User: The target is a YdhG-like domain-containing protein from Micrococcales, and the binder is a nanobody. Where do they meet?

Target sequence: MAPANQVSIADIMTALDAQTAEQVQLLRDIIGSLDADLIEHVKWNAPSYVLDGEDRITMNLRNKEGVVKLVLHMGATRPEEKKGAPVLADDEGLVAWASDIRGLIAFADAHDIRAKEPALRRVLVGWLAIDHRAPGS

Starting nanobody, numbered sequentially along the chain: EVQLVESGGGLVQPGGSLTLSCAASGSSISDSILAWYRQAPGKKRELVAGINSFLLPNYADSVKGRFTISRDNAKNSVYLQMNSLRAEDTAVYYCAVGDQEILSFEHWGQGTLVTVSS

Modelled complex:
Amino acid sequence: MAPANQVSIADIMTALDAQTAEQVQLLRDIIGSLDADLIEHVKWNAPSYVLDGEDRITMNLRNKEGVVKLVLHMGATRPEEKKGAPVLADDEGLVAWASDIRGLIAFADAHDIRAKEPALRRVLVGWLAIDHRAPGS
Amino acid sequence: EVQLVESGGGLVQPGGSLTLSCAASGSSISDSILAWYRQAPGKKRELVAGINSFLLPNYADSVKGRFTISRDNAKNSVYLQMNSLRAEDTAVYYCAVGDQEILSFEHWGQGTLVTVSS
Repeated sequence: MAPANQVSIADIMTALDAQTAEQVQLLRDIIGSLDADLIEHVKWNAPSYVLDGEDRITMNLRNKEGVVKLVLHMGATRPEEKKGAPVLADDEGLVAWASDIRGLIAFADAHDIRAKEPALRRVLVGWLAIDHRAPGS
Repeated sequence: EVQLVESGGGLVQPGGSLTLSCAASGSSISDSILAWYRQAPGKKRELVAGINSFLLPNYADSVKGRFTISRDNAKNSVYLQMNSLRAEDTAVYYCAVGDQEILSFEHWGQGTLVTVSS
């Protein structure tokens, strides 16, 4: 067994069942094509995406609902306002917000990802355009 | 309502070892994501190690191979074994308990100081 701290994206993909792996790969392809300066790495045993030194999108592959989710977040340095309005003005109805800067997007299956893809791309572009360091600086 | 108390910090020479412990009370941590964060003076607080309710660990690159996180749900506790300590590991270490679904940490301990110095 490889040391836990050497898990790669490939290791994660190999461990997934076929349907989950398809969903994860579709999302990786969408996120990777956004023409943003994202760095993909492993965090929380899943693909996670860094912009300007902070993880902004992290996949949640193990959860009670048994579905693939994206966690939108802005790292540890920006305070969250649980009762605050989301900083992303137009989420096209895709995001279940837990705070002003933390939310979930859930997908039922690969078909759902494909159906949501145009809106998802717009939401993620808008999300990544928000500077995680800016408003409360 | 969870209360977290860290212990095990102290002064140690480079290359030495420490074990940090965090005891939770008030609620069970069995379904929670658990983590150790650290903050050095003048620096941002950073994730050191985490462990989810499925016992899958997650480590910062700077500590991989040297630190091991573990949890004992029966004792409502989380631990950090720190080996091969370096000067840059000097920081206040915080235990955190969070929601595994949204990867958000709601409860934090008061911290325990680790100083690595000759």

Reply: The site spans target strands carrying T58, N60, K69, V71 and R102, and loops carrying W44, R62 and K82. The nanobody's CDR3 makes backbone hydrogen bonds to the strands, while several of its side chains surround target W44. All structures and outcomes here are computed, and only experiments could confirm them.

User: What does F54→E + L56→D + E101→W do?

Reply: Binder F54 rests on target R62, L56 touches target N45, and E101 pairs with target K69 and bonds through its backbone to N60. The variant ranks far worse than the parent, the best design so far. No reliable complex emerges, perhaps because hydrophobic packing and a salt bridge disappear together.

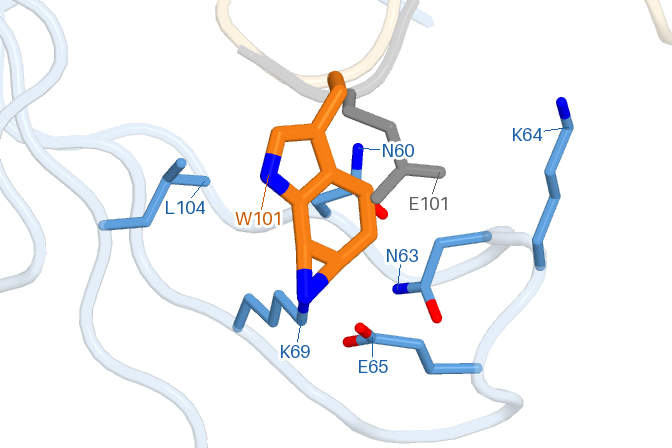
E101→W near target N60 and K69, with the old side chain gray, the new one orange and target residues blue. These views use one predicted model apiece and draw its polar contacts as dashes; the text follows the consensus of the predictions, so the two can differ.

User: And I33→Y + N58→Y + E101→Y?

Reply: Binder I33 and N58 flank target W44, with N58 hydrogen-bonding to its backbone, and E101 pairs with target K69. Predicted affinity is much lower, so the parent stays. The nanobody has no dependable placement; the bulky rings may crowd the site.

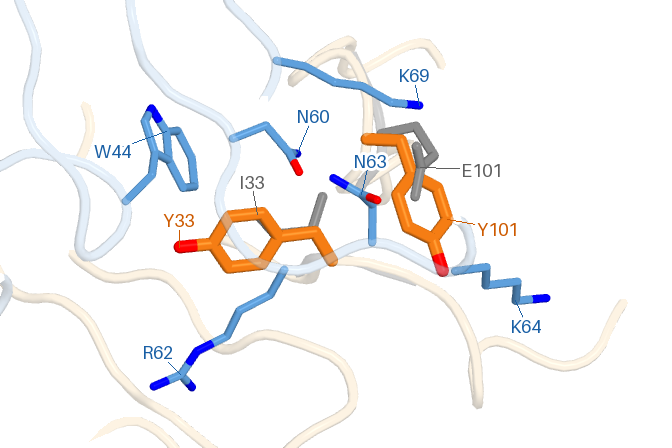
E101→Y and I33→Y with target W44, N60 and K69.

User: What about L103→F + S104→R?

Reply: Binder L103 sits among target W44, T58 and V71 and makes a backbone hydrogen bond to target R102, which S104 also touches. This step ranks better and becomes the parent. F103 adds target N60, although that backbone bond and binder I102's contact with target A98 drop out. R104 forms a salt bridge with target E80 and bonds to A98's backbone. Fuller packing, the new charge pair or both may outweigh repulsion from target K82 and R102.

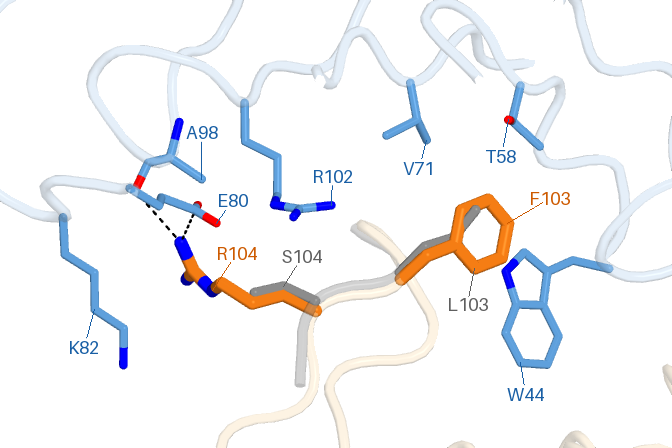
L103→F and S104→R with target W44, V71, E80 and R102.

User: How does E101→D + I102→T + E106→D fare?

Reply: Binder E101 engages target N60 and K69, I102 lies against target R102 and L104, and E106 now only grazes target K82. The variant is predicted to bind better, and all three swaps carry forward. D101 and T102 keep those partners, D106 forms a salt bridge with target K82, and binder Q100 gains a bond to target R62's backbone. Smaller side chains may let CDR3 settle more closely.

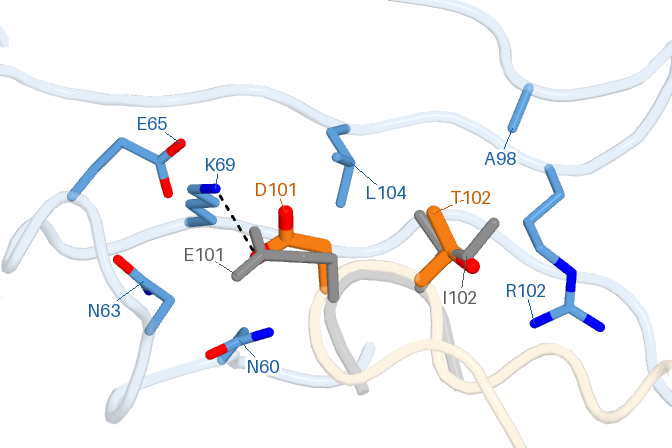
E101→D and I102→T with target N60, K69, R102 and L104.

User: What happens with I33→H + F103→H + D106→Y?

Reply: Binder I33 and F103 touch target W44, F103 also reaches target T58, N60 and V71, and D106 pairs with target K82. This is expected to be a much weaker binder. Both histidines meet W44, but the strand packing at 103 and the salt bridge vanish. Histidine may be too small and polar to replace phenylalanine here.

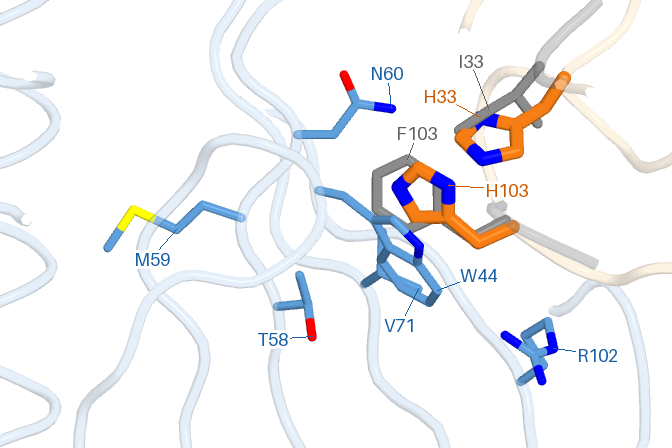
F103→H and I33→H with target W44, T58 and V71.

User: And F54→L + F103→D + F105→G?

Reply: Binder F54 covers target R62 and N63, while F103 and F105 lean on target W44. The step ranks far worse, with no convincing bound arrangement. Removing three rings and putting a charge beside target V71 probably undermines the hydrophobic center.

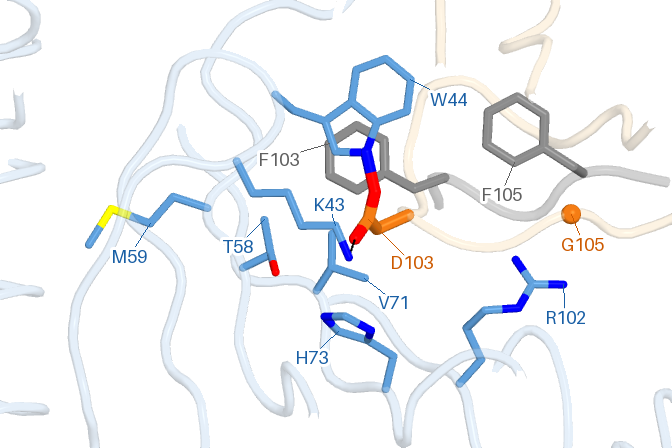
F103→D and F105→G with target W44, T58 and V71.

User: What does A35→Y + R104→G change?

Reply: Binder A35 only brushes target W44, whereas R104 contacts target E80, K82, A98 and R102. Predicted affinity is lower. Y35 gains little at W44, and G104 loses the salt bridge and hydrogen bond. Losing arginine is a plausible cause, though contacts also shift elsewhere.

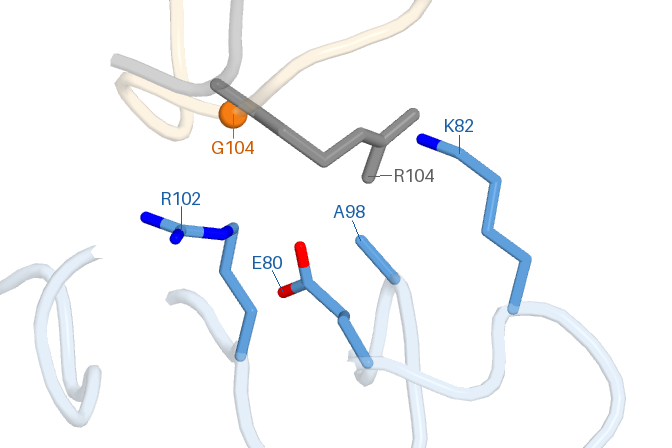
R104→G with target E80, K82, A98 and R102.

User: How about G50→L + F103→W + D106→Q?

Reply: Binder G50 lies at the edge of target W44, F103 fits between target W44 and V71, and D106 pairs with target K82. These swaps are predicted to destabilize the complex greatly. No trustworthy structure results, so overcrowding around W44 is only a guess.

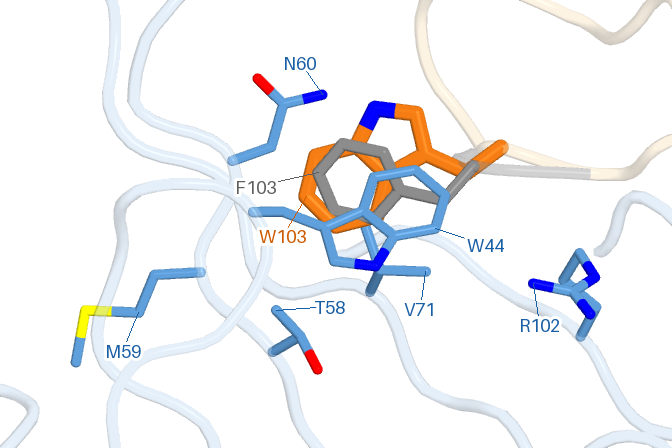
F103→W with target W44, T58, N60 and V71.

User: And F54→D + P57→Q?

Reply: Binder F54 lies over target R62 and N63, and P57's backbone bonds to target N45. The variant is predicted to bind far worse. D54 hardly reaches R62, Q57 has no lasting contact, and binder L56 and Q100 also lose R62. The ring's broad surface and proline's rigidity may help seat CDR2.

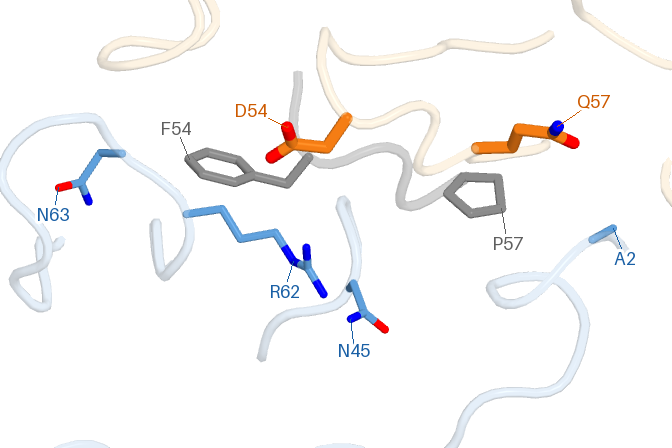
F54→D and P57→Q with target N45, R62 and N63.

User: What comes of N58→F + Q100→W?

Reply: Binder N58 bonds to the backbone of target W44, and Q100 bonds to target N60 and R62. This ranks far worse. W100 keeps those bonds and both new rings touch W44, but F58, while reaching target K43, loses its hydrogen bond. Extra packing may not repay leaving a backbone group without its polar partner.

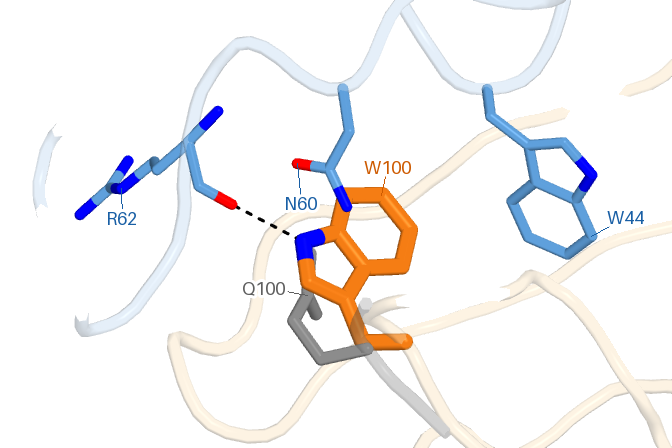
Q100→W with target W44, N60 and R62.

User: What about Y59→W + F105→T + D106→L?

Reply: Binder Y59 touches target N5, F105 meets target W44, and D106 pairs with target K82. A weaker binder is expected. W59 spreads across target P3, N5 and Q6, but binder T105 and L47 leave W44, and the salt bridges to target E80 and K82 go. Gains at the rim apparently cannot offset these losses.

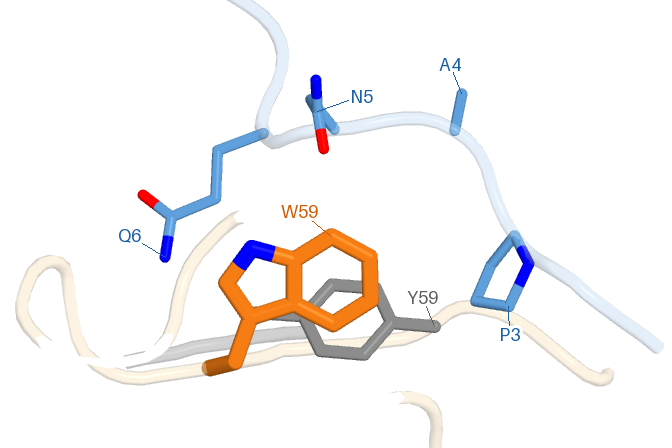
Y59→W with target P3, N5 and Q6.

User: How does L56→Y + F103→M compare?

Reply: Binder L56 rests against target N45 and R62, and F103 against target W44, T58, N60 and V71. It ranks worse than the parent. Y56 adds a hydrogen bond to R62, but M103 misses V71 and binder P57 loses its bond to N45. Flexible methionine may fill the space less well than a ring.

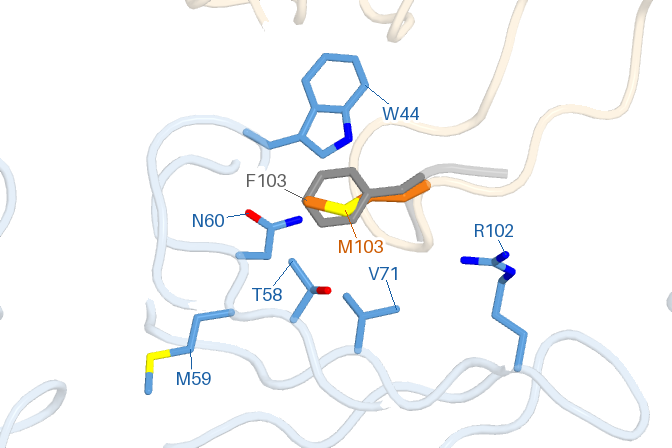
F103→M with target W44, T58, N60 and V71.

User: And N58→D + D106→S?

Reply: Binder N58 touches target W44 and bonds to its backbone, while D106 pairs with target K82. Predicted affinity is higher, making this the parent. D58 keeps the hydrogen bond and adds contact with target K43, whose positive charge may suit it, though no salt bridge appears. Binder Y37 and R45 also reach target T77. S106 has no steady partner, suggesting that the K82 bridge is dispensable here.

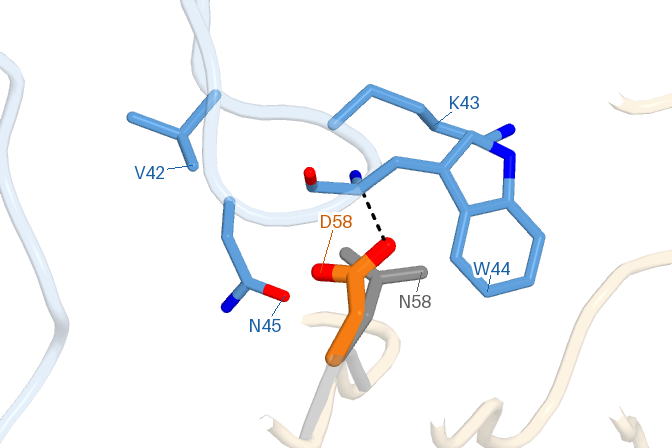
N58→D with target K43, W44 and N45.

User: What does D58→V + F105→L do?

Reply: Binder D58 engages target K43 and W44, and F105 also lies on W44. The step is predicted to destabilize the complex severely. V58 still touches W44 but cannot supply the hydrogen bond, L105 moves to target A76, and binder L47 loses W44. The enclosure around that tryptophan seems to loosen.

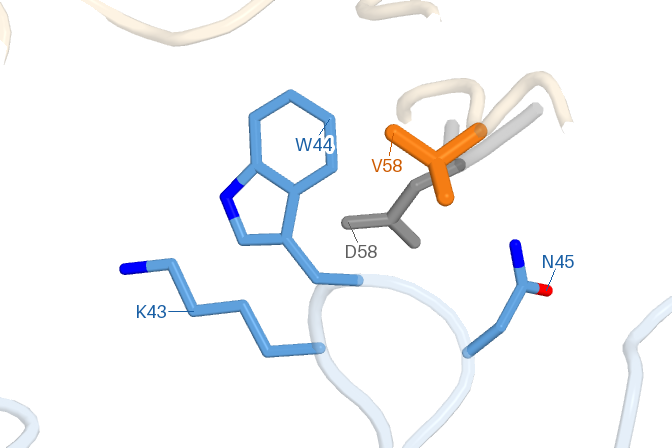
D58→V with target K43, W44 and N45.

User: And D58→N + F103→L?

Reply: Binder D58 contacts target K43 and W44, and F103 contacts target W44, T58, N60 and V71. Restoring both starting residues ranks worse, so the parent stays. N58 keeps its hydrogen bond but loses K43, and L103 loses N60. Either loss could contribute.

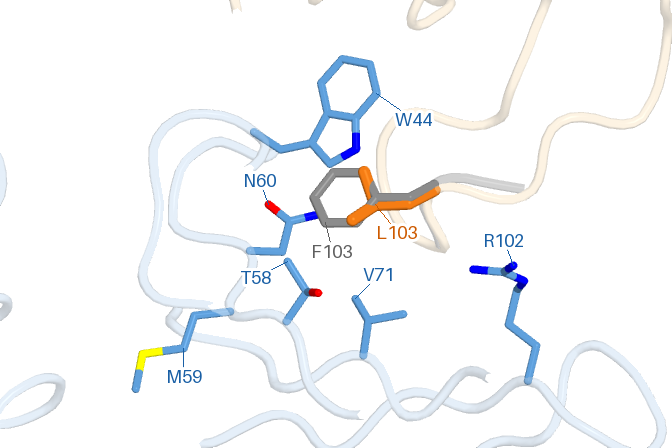
F103→L with target W44, T58, N60 and V71.

User: Which design is best overall, and what does this target want?

Reply: The best carries N58→D + E101→D + I102→T + L103→F + S104→R + E106→S. It ranks far better than the start, and its interface is predicted with confidence.

Final sequence: EVQLVESGGGLVQPGGSLTLSCAASGSSISDSILAWYRQAPGKKRELVAGINSFLLPDYADSVKGRFTISRDNAKNSVYLQMNSLRAEDTAVYYCAVGDQDTFRFSHWGQGTLVTVSS

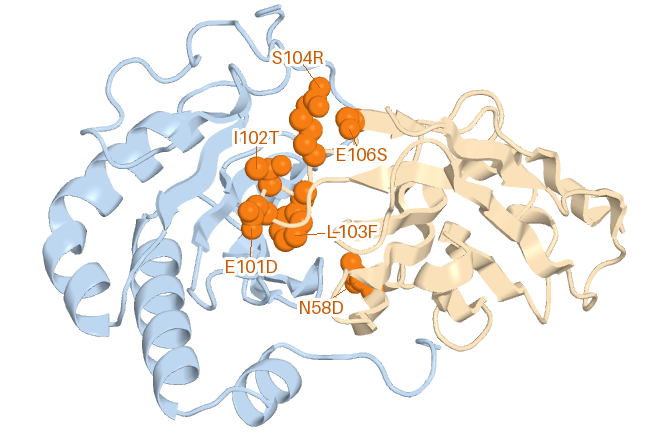
The whole final complex, with the target pale blue, the binder pale orange and side chains that differ from the start as orange spheres.

The predictions favor a hydrophobic enclosure for target W44, built from binder I33, L47, F103 and F105, with F103 also reaching target T58, N60 and V71. Beside it, they favor a small polar residue at binder 58, aspartate in the best design, bonded to W44's backbone.

Along CDR3, the preferred pattern is backbone bonding to target N60 and R102, an acid at binder 101 facing target K69, a compact threonine at 102, and arginine at 104 facing target E80. Binder 106 can do without a charge. In CDR2, the favored designs keep the F54 ring on target R62 and P57 beside target N45.

The predictions argue against polar, flexible or oversized replacements at binder 103, nonpolar or aromatic ones at 58, aromatics at 101, and losing the rings at 54 and 105. Because every step combines swaps, each single-position preference remains an inference.